The target is EutQ, an ethanolamine utilization protein from Pseudomonadota. Its binding site consists mostly of strands and loops, together with a helix near the C terminus.

Target sequence: MSARVIKAADVEMTHRGGPPGIARVGRAISPDLSPSMAAGFAEFDGCEVEWTVLYDEIVYVIEGEFRLGTKDGELTAQAGDVMWIPEGTSLVYRGTKARIFYTVHPGNWKDRLAE

The starting binder has 72 residues and three helices: GELTPKEKEKIYNYAKRRFRRASREARRSGLSKSEKARKMFKLIRQVIKELSKKYGKSEKLIEKFVADNVGI

Backbone model:
């Protein structure tokens, strides 16, 4: 496999929540490209998405305000900030006009579901 | 066979409800992160088996749909 560019405009966003509000995820790098890393974009604006991550996650905030509800309170990140989310964190994704880049490890975490 | 649009809607809503409820419960629990991850994996596997049986579709088909549409 060779290095390549995946253009942000070519990443298809899929619904995760709202209305009211918006929550969308677009997967840019999937296990067919990399089993060790997955990555993509997400948007959050006035919509809550509850999840428990089954991977380690790093978020870079591209624009807006990204927030993460945890058992210990809410974390807030602005454009340019990085957020670390370790495997097993039960959370609430929130945002105000937020667009993020995310990457997760392992990228093929879904393979453990087939067992 | 493939999932119909109506089946997709029902499966999406059911899986979403089950996973979000479990995640909320885990967030409010005293469990370790390791225990929370294990419980979520187990629940997701259970839900896939339930839906496979209910709709008469392979677990692989259900798993792909759920993985592509529920969660990040």
């Amino acid at each position: 496999m060779s290095a390549r560019v995946i253009k942000a405009a070519d990443v298809e966003m899929t619904h995760r929540g709202g209305p009211p509000g918006i929550a969308r995820v677009g997967r840019a790098i999937s296990p067919d490209l990399s089993p060790s890393m997955a990555a993509g974009f997400a948007e959050f604006d006035g919509c809550e998405v509850e999840w428990t991550v089954l991977y380690d996650e790093i978020v870079y905030v591209i624009e807006g305000e990204f927030r993460l509800g945890t058992k210990d309170g809410e974390l807030t990140a602005q454009a340019g900030d990085v957020m670390w989310i370790p495997e097993g964190t039960s959370l609430v994704y929130r945002g105000t006009k937020a667009r993020i880049f995310y990457t997760v490890h392992p990228g093929n975490w879904k393979d453990r579901l087939a067992e | 066979g493939e999932l119909t649009p109506k089946e997709k809607e029902k499966i999406y809503n059911y899986a979403k409800r089950r996973f979000r409820r479990a995640s909320r419960e885990a967030r409010r629990s005293g469990l370790s992160k390791s225990e929370k991850a294990r419980k979520m994996f187990k629940l997701i596997r259970q839900v896939i088996k339930e839906l496979s049986k209910k709709y008469g579709k392979s677990e692989k088909l259900i798993e792909k749909f759920v993985a592509d549409n529920v969660g990040i």

All structures and outcomes here are computed rather than measured, so each effect on binding reflects a model's assessment of a predicted interface. Every substitution is in the binder, and the starting design is the initial running best.

## Design 1

With R27Y in helix 1 and F41Y in helix 2, the design ranks lower. Tyrosine 27 keeps several neighbours but gives up the salt bridge to target E50. Tyrosine 41 adds hydrogen bonds to target L54 and R112, which may not compensate for the lost charge pair.

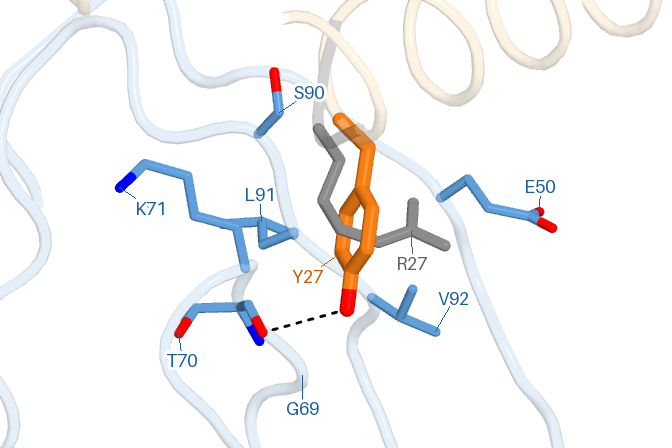
R27Y beside target E50, T70 and S90, with the old side chain gray, the new one orange and target residues blue. In every panel, a dashed line is a polar contact in that particular model; the description keeps to bonds found in a majority of the models.

## Design 2

I44W and R45V, both in helix 2, weaken the modelled interaction. Tryptophan extends position 44's contacts from target L113 to W51, L54 and W109, while valine only grazes L113. Crowding at 44 or lost reach at 45 could be responsible.

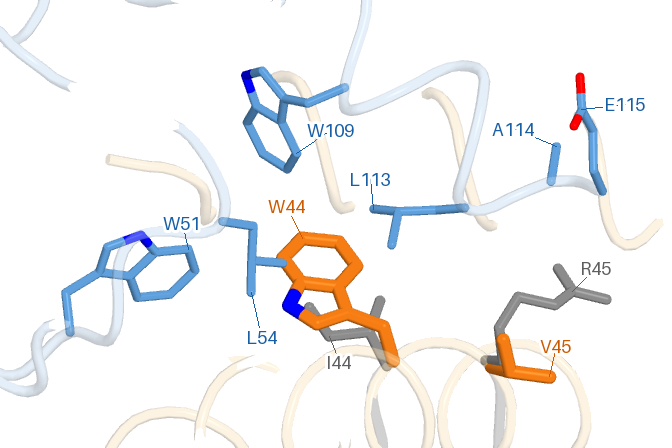
I44W and R45V near target W51, L54, W109 and L113.

## Design 3

R24M with F41M leaves predicted affinity about the same. Methionine 24 stays against target E50 without the salt bridge, and methionine 41 retains target L54, R112 and L113. Neither the charge at 24 nor the ring at 41 appears essential.

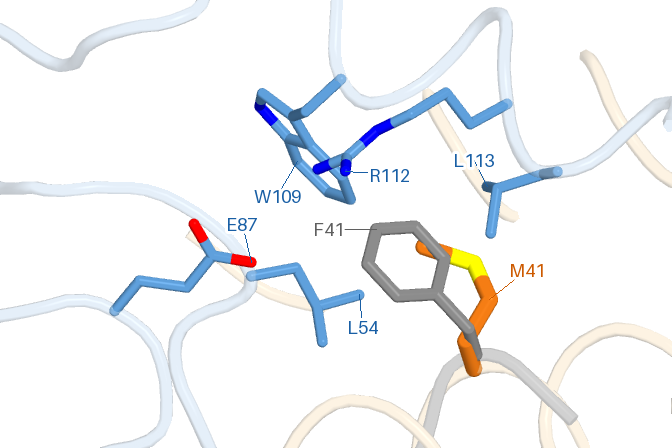
F41M beside target L54, R112 and L113.

## Design 4

R20H in helix 1 and A67V in helix 3 barely move the ranking. Histidine hydrogen-bonds to the backbone of target E50 instead of R16. Valine adds target W109 and preserves the bond to target R27, which needs only the binder's backbone.

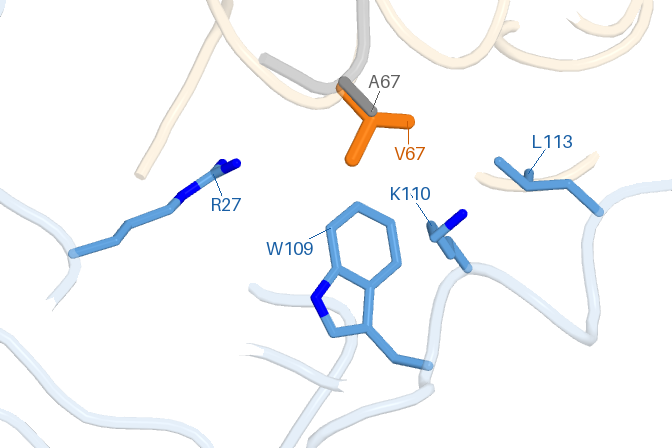
A67V near target R27, W109 and K110.

## Design 5

The helix 2 substitutions K33R and K36Q increase predicted affinity, and both are carried forward. Arginine stays against target P86 and G88 and gains a hydrogen bond to the E87 backbone. Glutamine replaces a loosely engaged lysine and hydrogen-bonds to target S90. Either bond could help secure this polar edge.

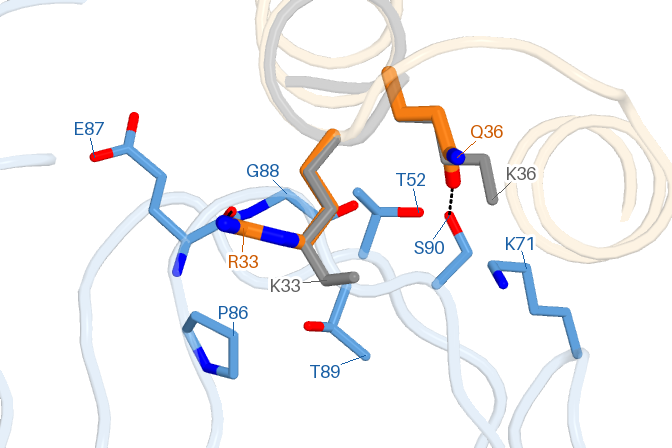
K33R and K36Q along target P86, E87, G88 and S90.

## Design 6

Adding R24K and E63W gives a design level with the running best. Lysine largely disengages from target E50, again suggesting that this salt bridge is dispensable. In helix 3, tryptophan spreads from target L113 to W109, K110 and A114, with no net benefit.

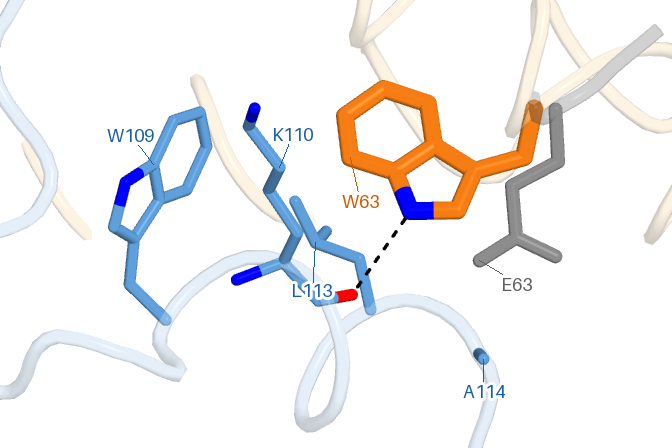
E63W beside target W109, K110, L113 and A114.

## Design 7

I44F with I72W, at the binder's C terminus, is expected to hurt. Phenylalanine adds target W51 and L54, while tryptophan trades target Y93 for V25, A42, F44 and Y55. Binder D68 switches its salt bridge from target R27 to K110, suggesting that the extra bulk shifts the fit.

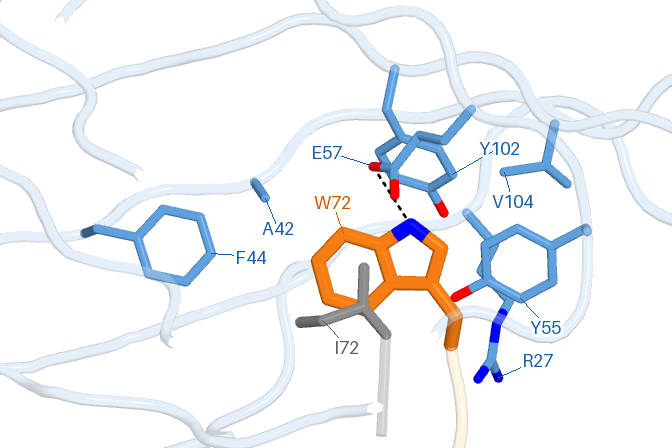
I72W among target A42, F44, Y55 and Y102.

## Design 8

R24L plus R45Y ranks far lower. Previously, binder R24 paired with target E50, and binder R45 touched L113 and E115 and bonded to the R112 backbone. The variant cannot be placed reliably on the target, so contacts cannot explain the drop. Since position 24 tolerates methionine and lysine, tyrosine 45 is a tentative suspect.

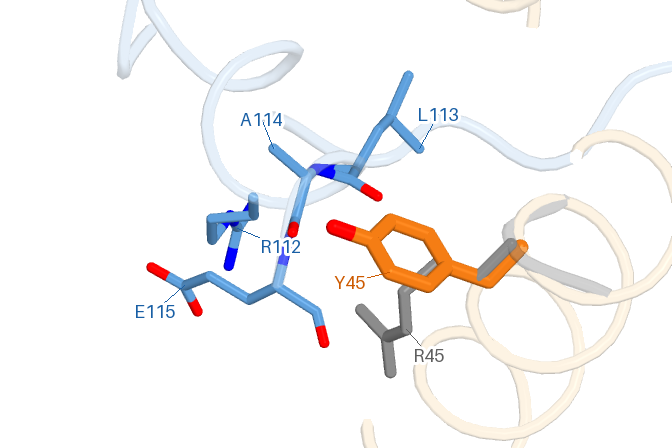
R45Y near target R112, L113 and E115, with the variant laid onto the earlier design's pose.

## Design 9

Predicted affinity decreases with R27N and D68E. Asparagine bonds to the backbones of target K71 and S90 but cannot form a salt bridge with E50. In helix 3, glutamate loses aspartate's salt bridge to target R27. Either missing charge pair could account for the decline.

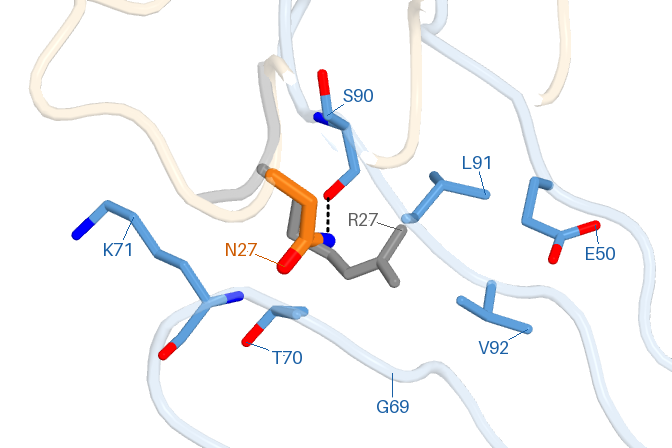
R27N near target E50, K71 and S90.

## Design 10

Y12F in helix 1 and V70L in the terminal loop have little effect on the modelled interaction. Position 12 loses its faint contact with target H15 to G17, and position 70 still only brushes target R16. Both seem peripheral in this design.

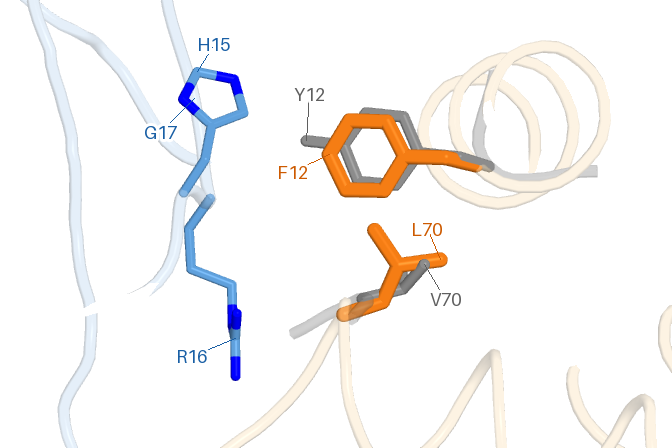
Y12F and V70L near target H15, R16 and G17.

## Design 11

R27H combined with A37T makes the modelled interaction much weaker. Histidine bonds to the backbones of target T70 and K71 but loses E50 and S90. In helix 2, threonine engages target E87 and G88, which alanine only skimmed. The salt bridge to E50 is again a plausible cause, though threonine may contribute.

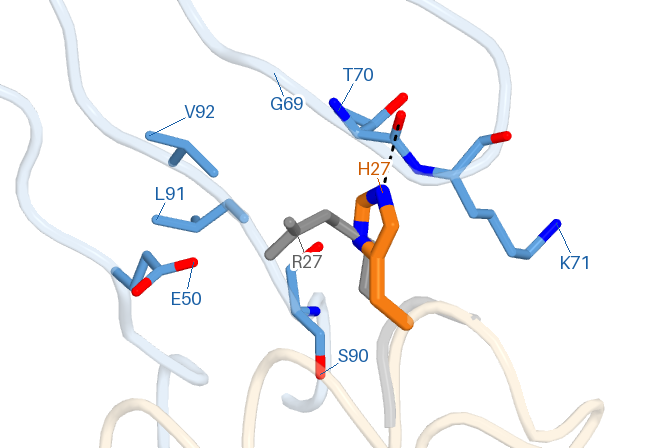
R27H beside target E50, T70, K71 and S90.

## Design 12

The combination of I44A and D68E ranks lower. Alanine hardly reaches target L113, removing hydrophobic contact. Glutamate again lacks the salt bridge to target R27, bonding to it through the binder backbone instead. Despite their equal charge, aspartate may fit here better than the longer glutamate.

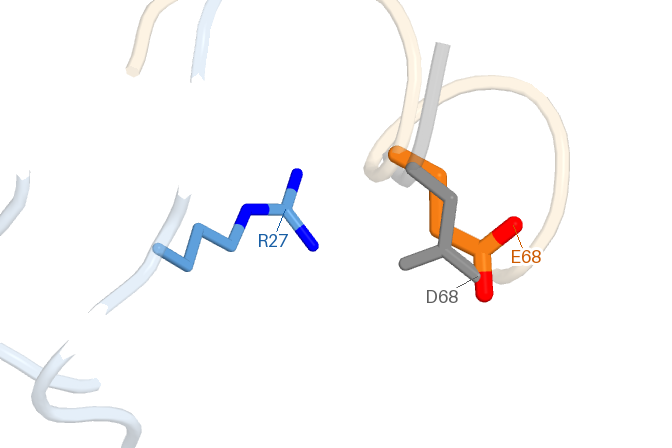
D68E beside target R27.

## Design 13

Predicted affinity decreases sharply with K16I, in helix 1, and Q36Y. Isoleucine loses the hydrogen bond to the target R16 backbone, and tyrosine loses the one to target S90. The former also disappears in design 10 without net cost, which points tentatively to position 36.

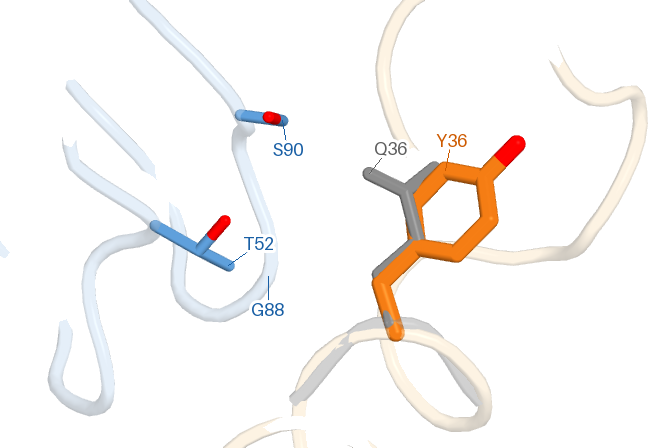
Q36Y near target T52, G88 and S90.

## Design 14

A37F and R45K are expected to make little difference. Phenylalanine settles against target L54 and E87, while binder F41 loses L54, perhaps an even exchange. Lysine 45 stays long and positive, keeps target L113, and bonds to the backbone of E115 instead of R112.

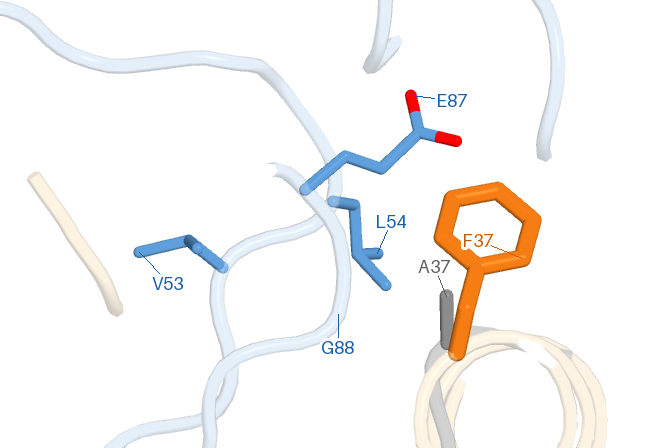
A37F beside target L54 and E87.

## Design 15

With S23A in helix 1 and F41L, the modelled interaction gets stronger, and this becomes the running best. Alanine gives up hydrogen bonds to target W51 and T52 and rests against E50 and W51. Leucine keeps target R112 and L113 but leaves L54. Fewer contacts do not explain a gain, although alanine's preference for helices might contribute.

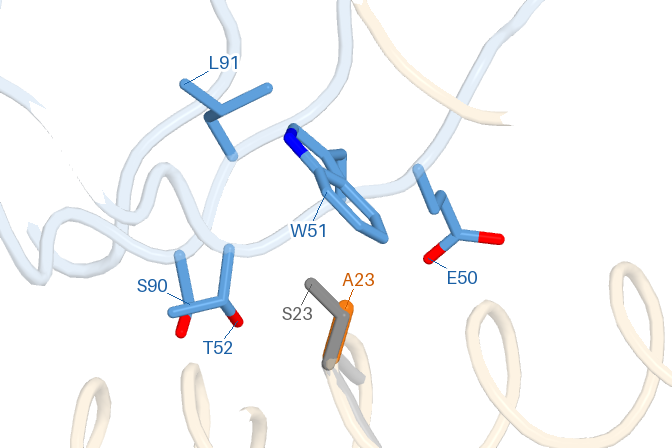
S23A beside target E50, W51 and T52.

## Design 16

F19V and Y55H leave the ranking essentially unchanged. In helix 1, valine touches target W51 as phenylalanine did, so a smaller hydrophobic group seems sufficient. Binder position 55, in helix 2, has no lasting target contact in either form.

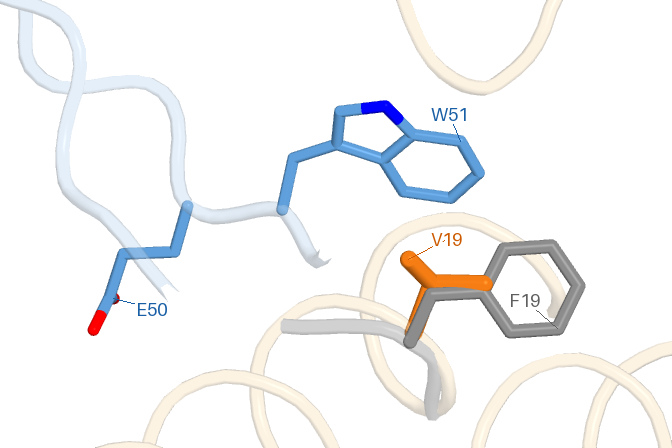
F19V near target E50 and W51.

## Design 17

R20Q with I72F is expected to help, and both substitutions are retained. Glutamine adds a hydrogen bond to the target E50 backbone. Phenylalanine extends from target Y102 to V25, A42, E57, Y93 and V104, a largely hydrophobic pocket. Filling it is the likelier benefit, since histidine 20 bonded to the same backbone without net gain. The tryptophan in design 7 missed Y93, Y102 and V104.

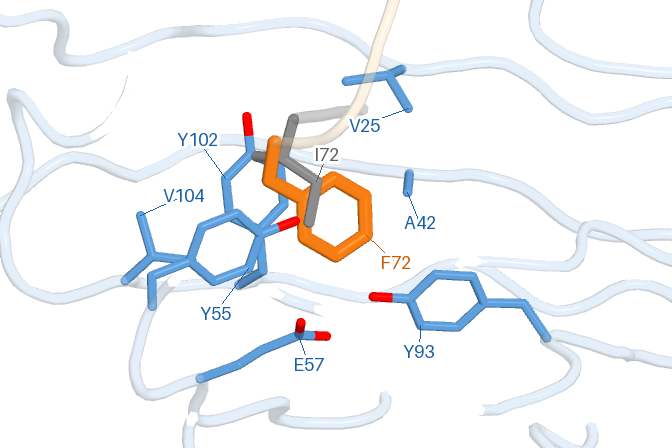
I72F among target V25, A42, Y93, Y102 and V104.

## Design 18

Y12Q together with G71S decreases predicted affinity. Glutamine loses the bond that tyrosine now makes to the target R16 backbone. Serine adds contact with target W51 and W109, but binder N69 and V70 lose backbone bonds to target R16 and R27. The terminal loop may need glycine's flexibility.

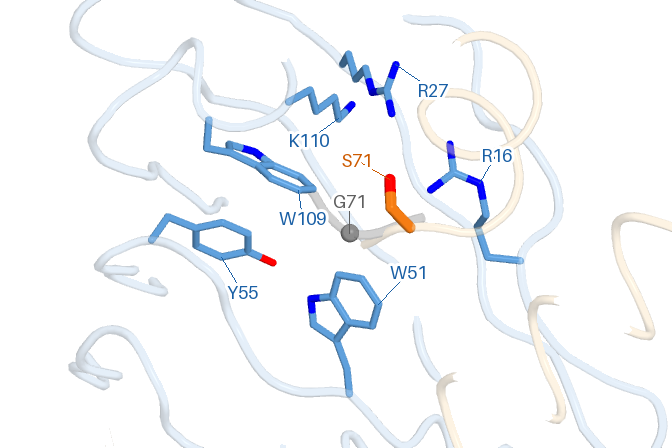
G71S near target R16, R27, W51 and W109.

## Final design and target preferences

Design 17 is the best overall and ranks far higher than the start, with a confidently predicted interface. It carries R20Q, S23A, K33R, K36Q, F41L and I72F.

Final sequence: GELTPKEKEKIYNYAKRRFQRAAREARRSGLSRSEQARKMLKLIRQVIKELSKKYGKSEKLIEKFVADNVGF

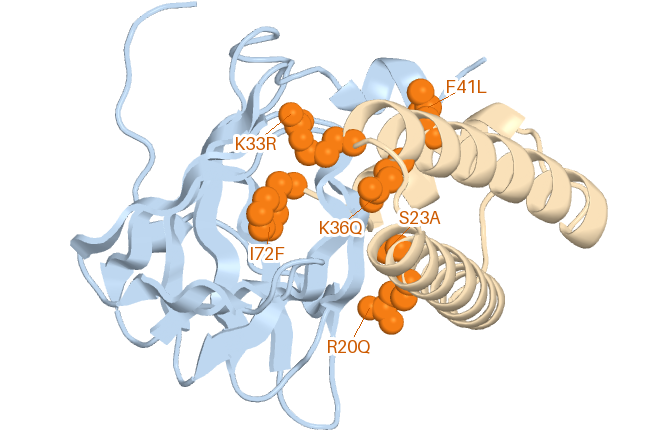
The final complex, with the target pale blue, the binder pale orange and side chains that differ from the start as orange spheres.

Because substitutions come in pairs, preferences at single positions are inferences. The predictions favor a hydrophobic centre, with binder F19, A23, M40, L41 and I44 covering target W51, L54 and L113. They also favor phenylalanine at binder position 72, in the pocket by target Y93 and Y102, next to a glycine at 71 and a backbone that bonds to target R16 and R27.

Around this centre, they favor arginine at binder position 27 for target E50, hydrogen-bonding side chains at 20, 33 and 36 for target E50, E87 and S90, and a long positive side chain at 45 near target E115. Binder positions 19, 24, 55 and 63 appear more tolerant. The changes to avoid are replacing binder R27, greatly enlarging or shrinking I44, lengthening D68, and placing tyrosine at 36 or 45.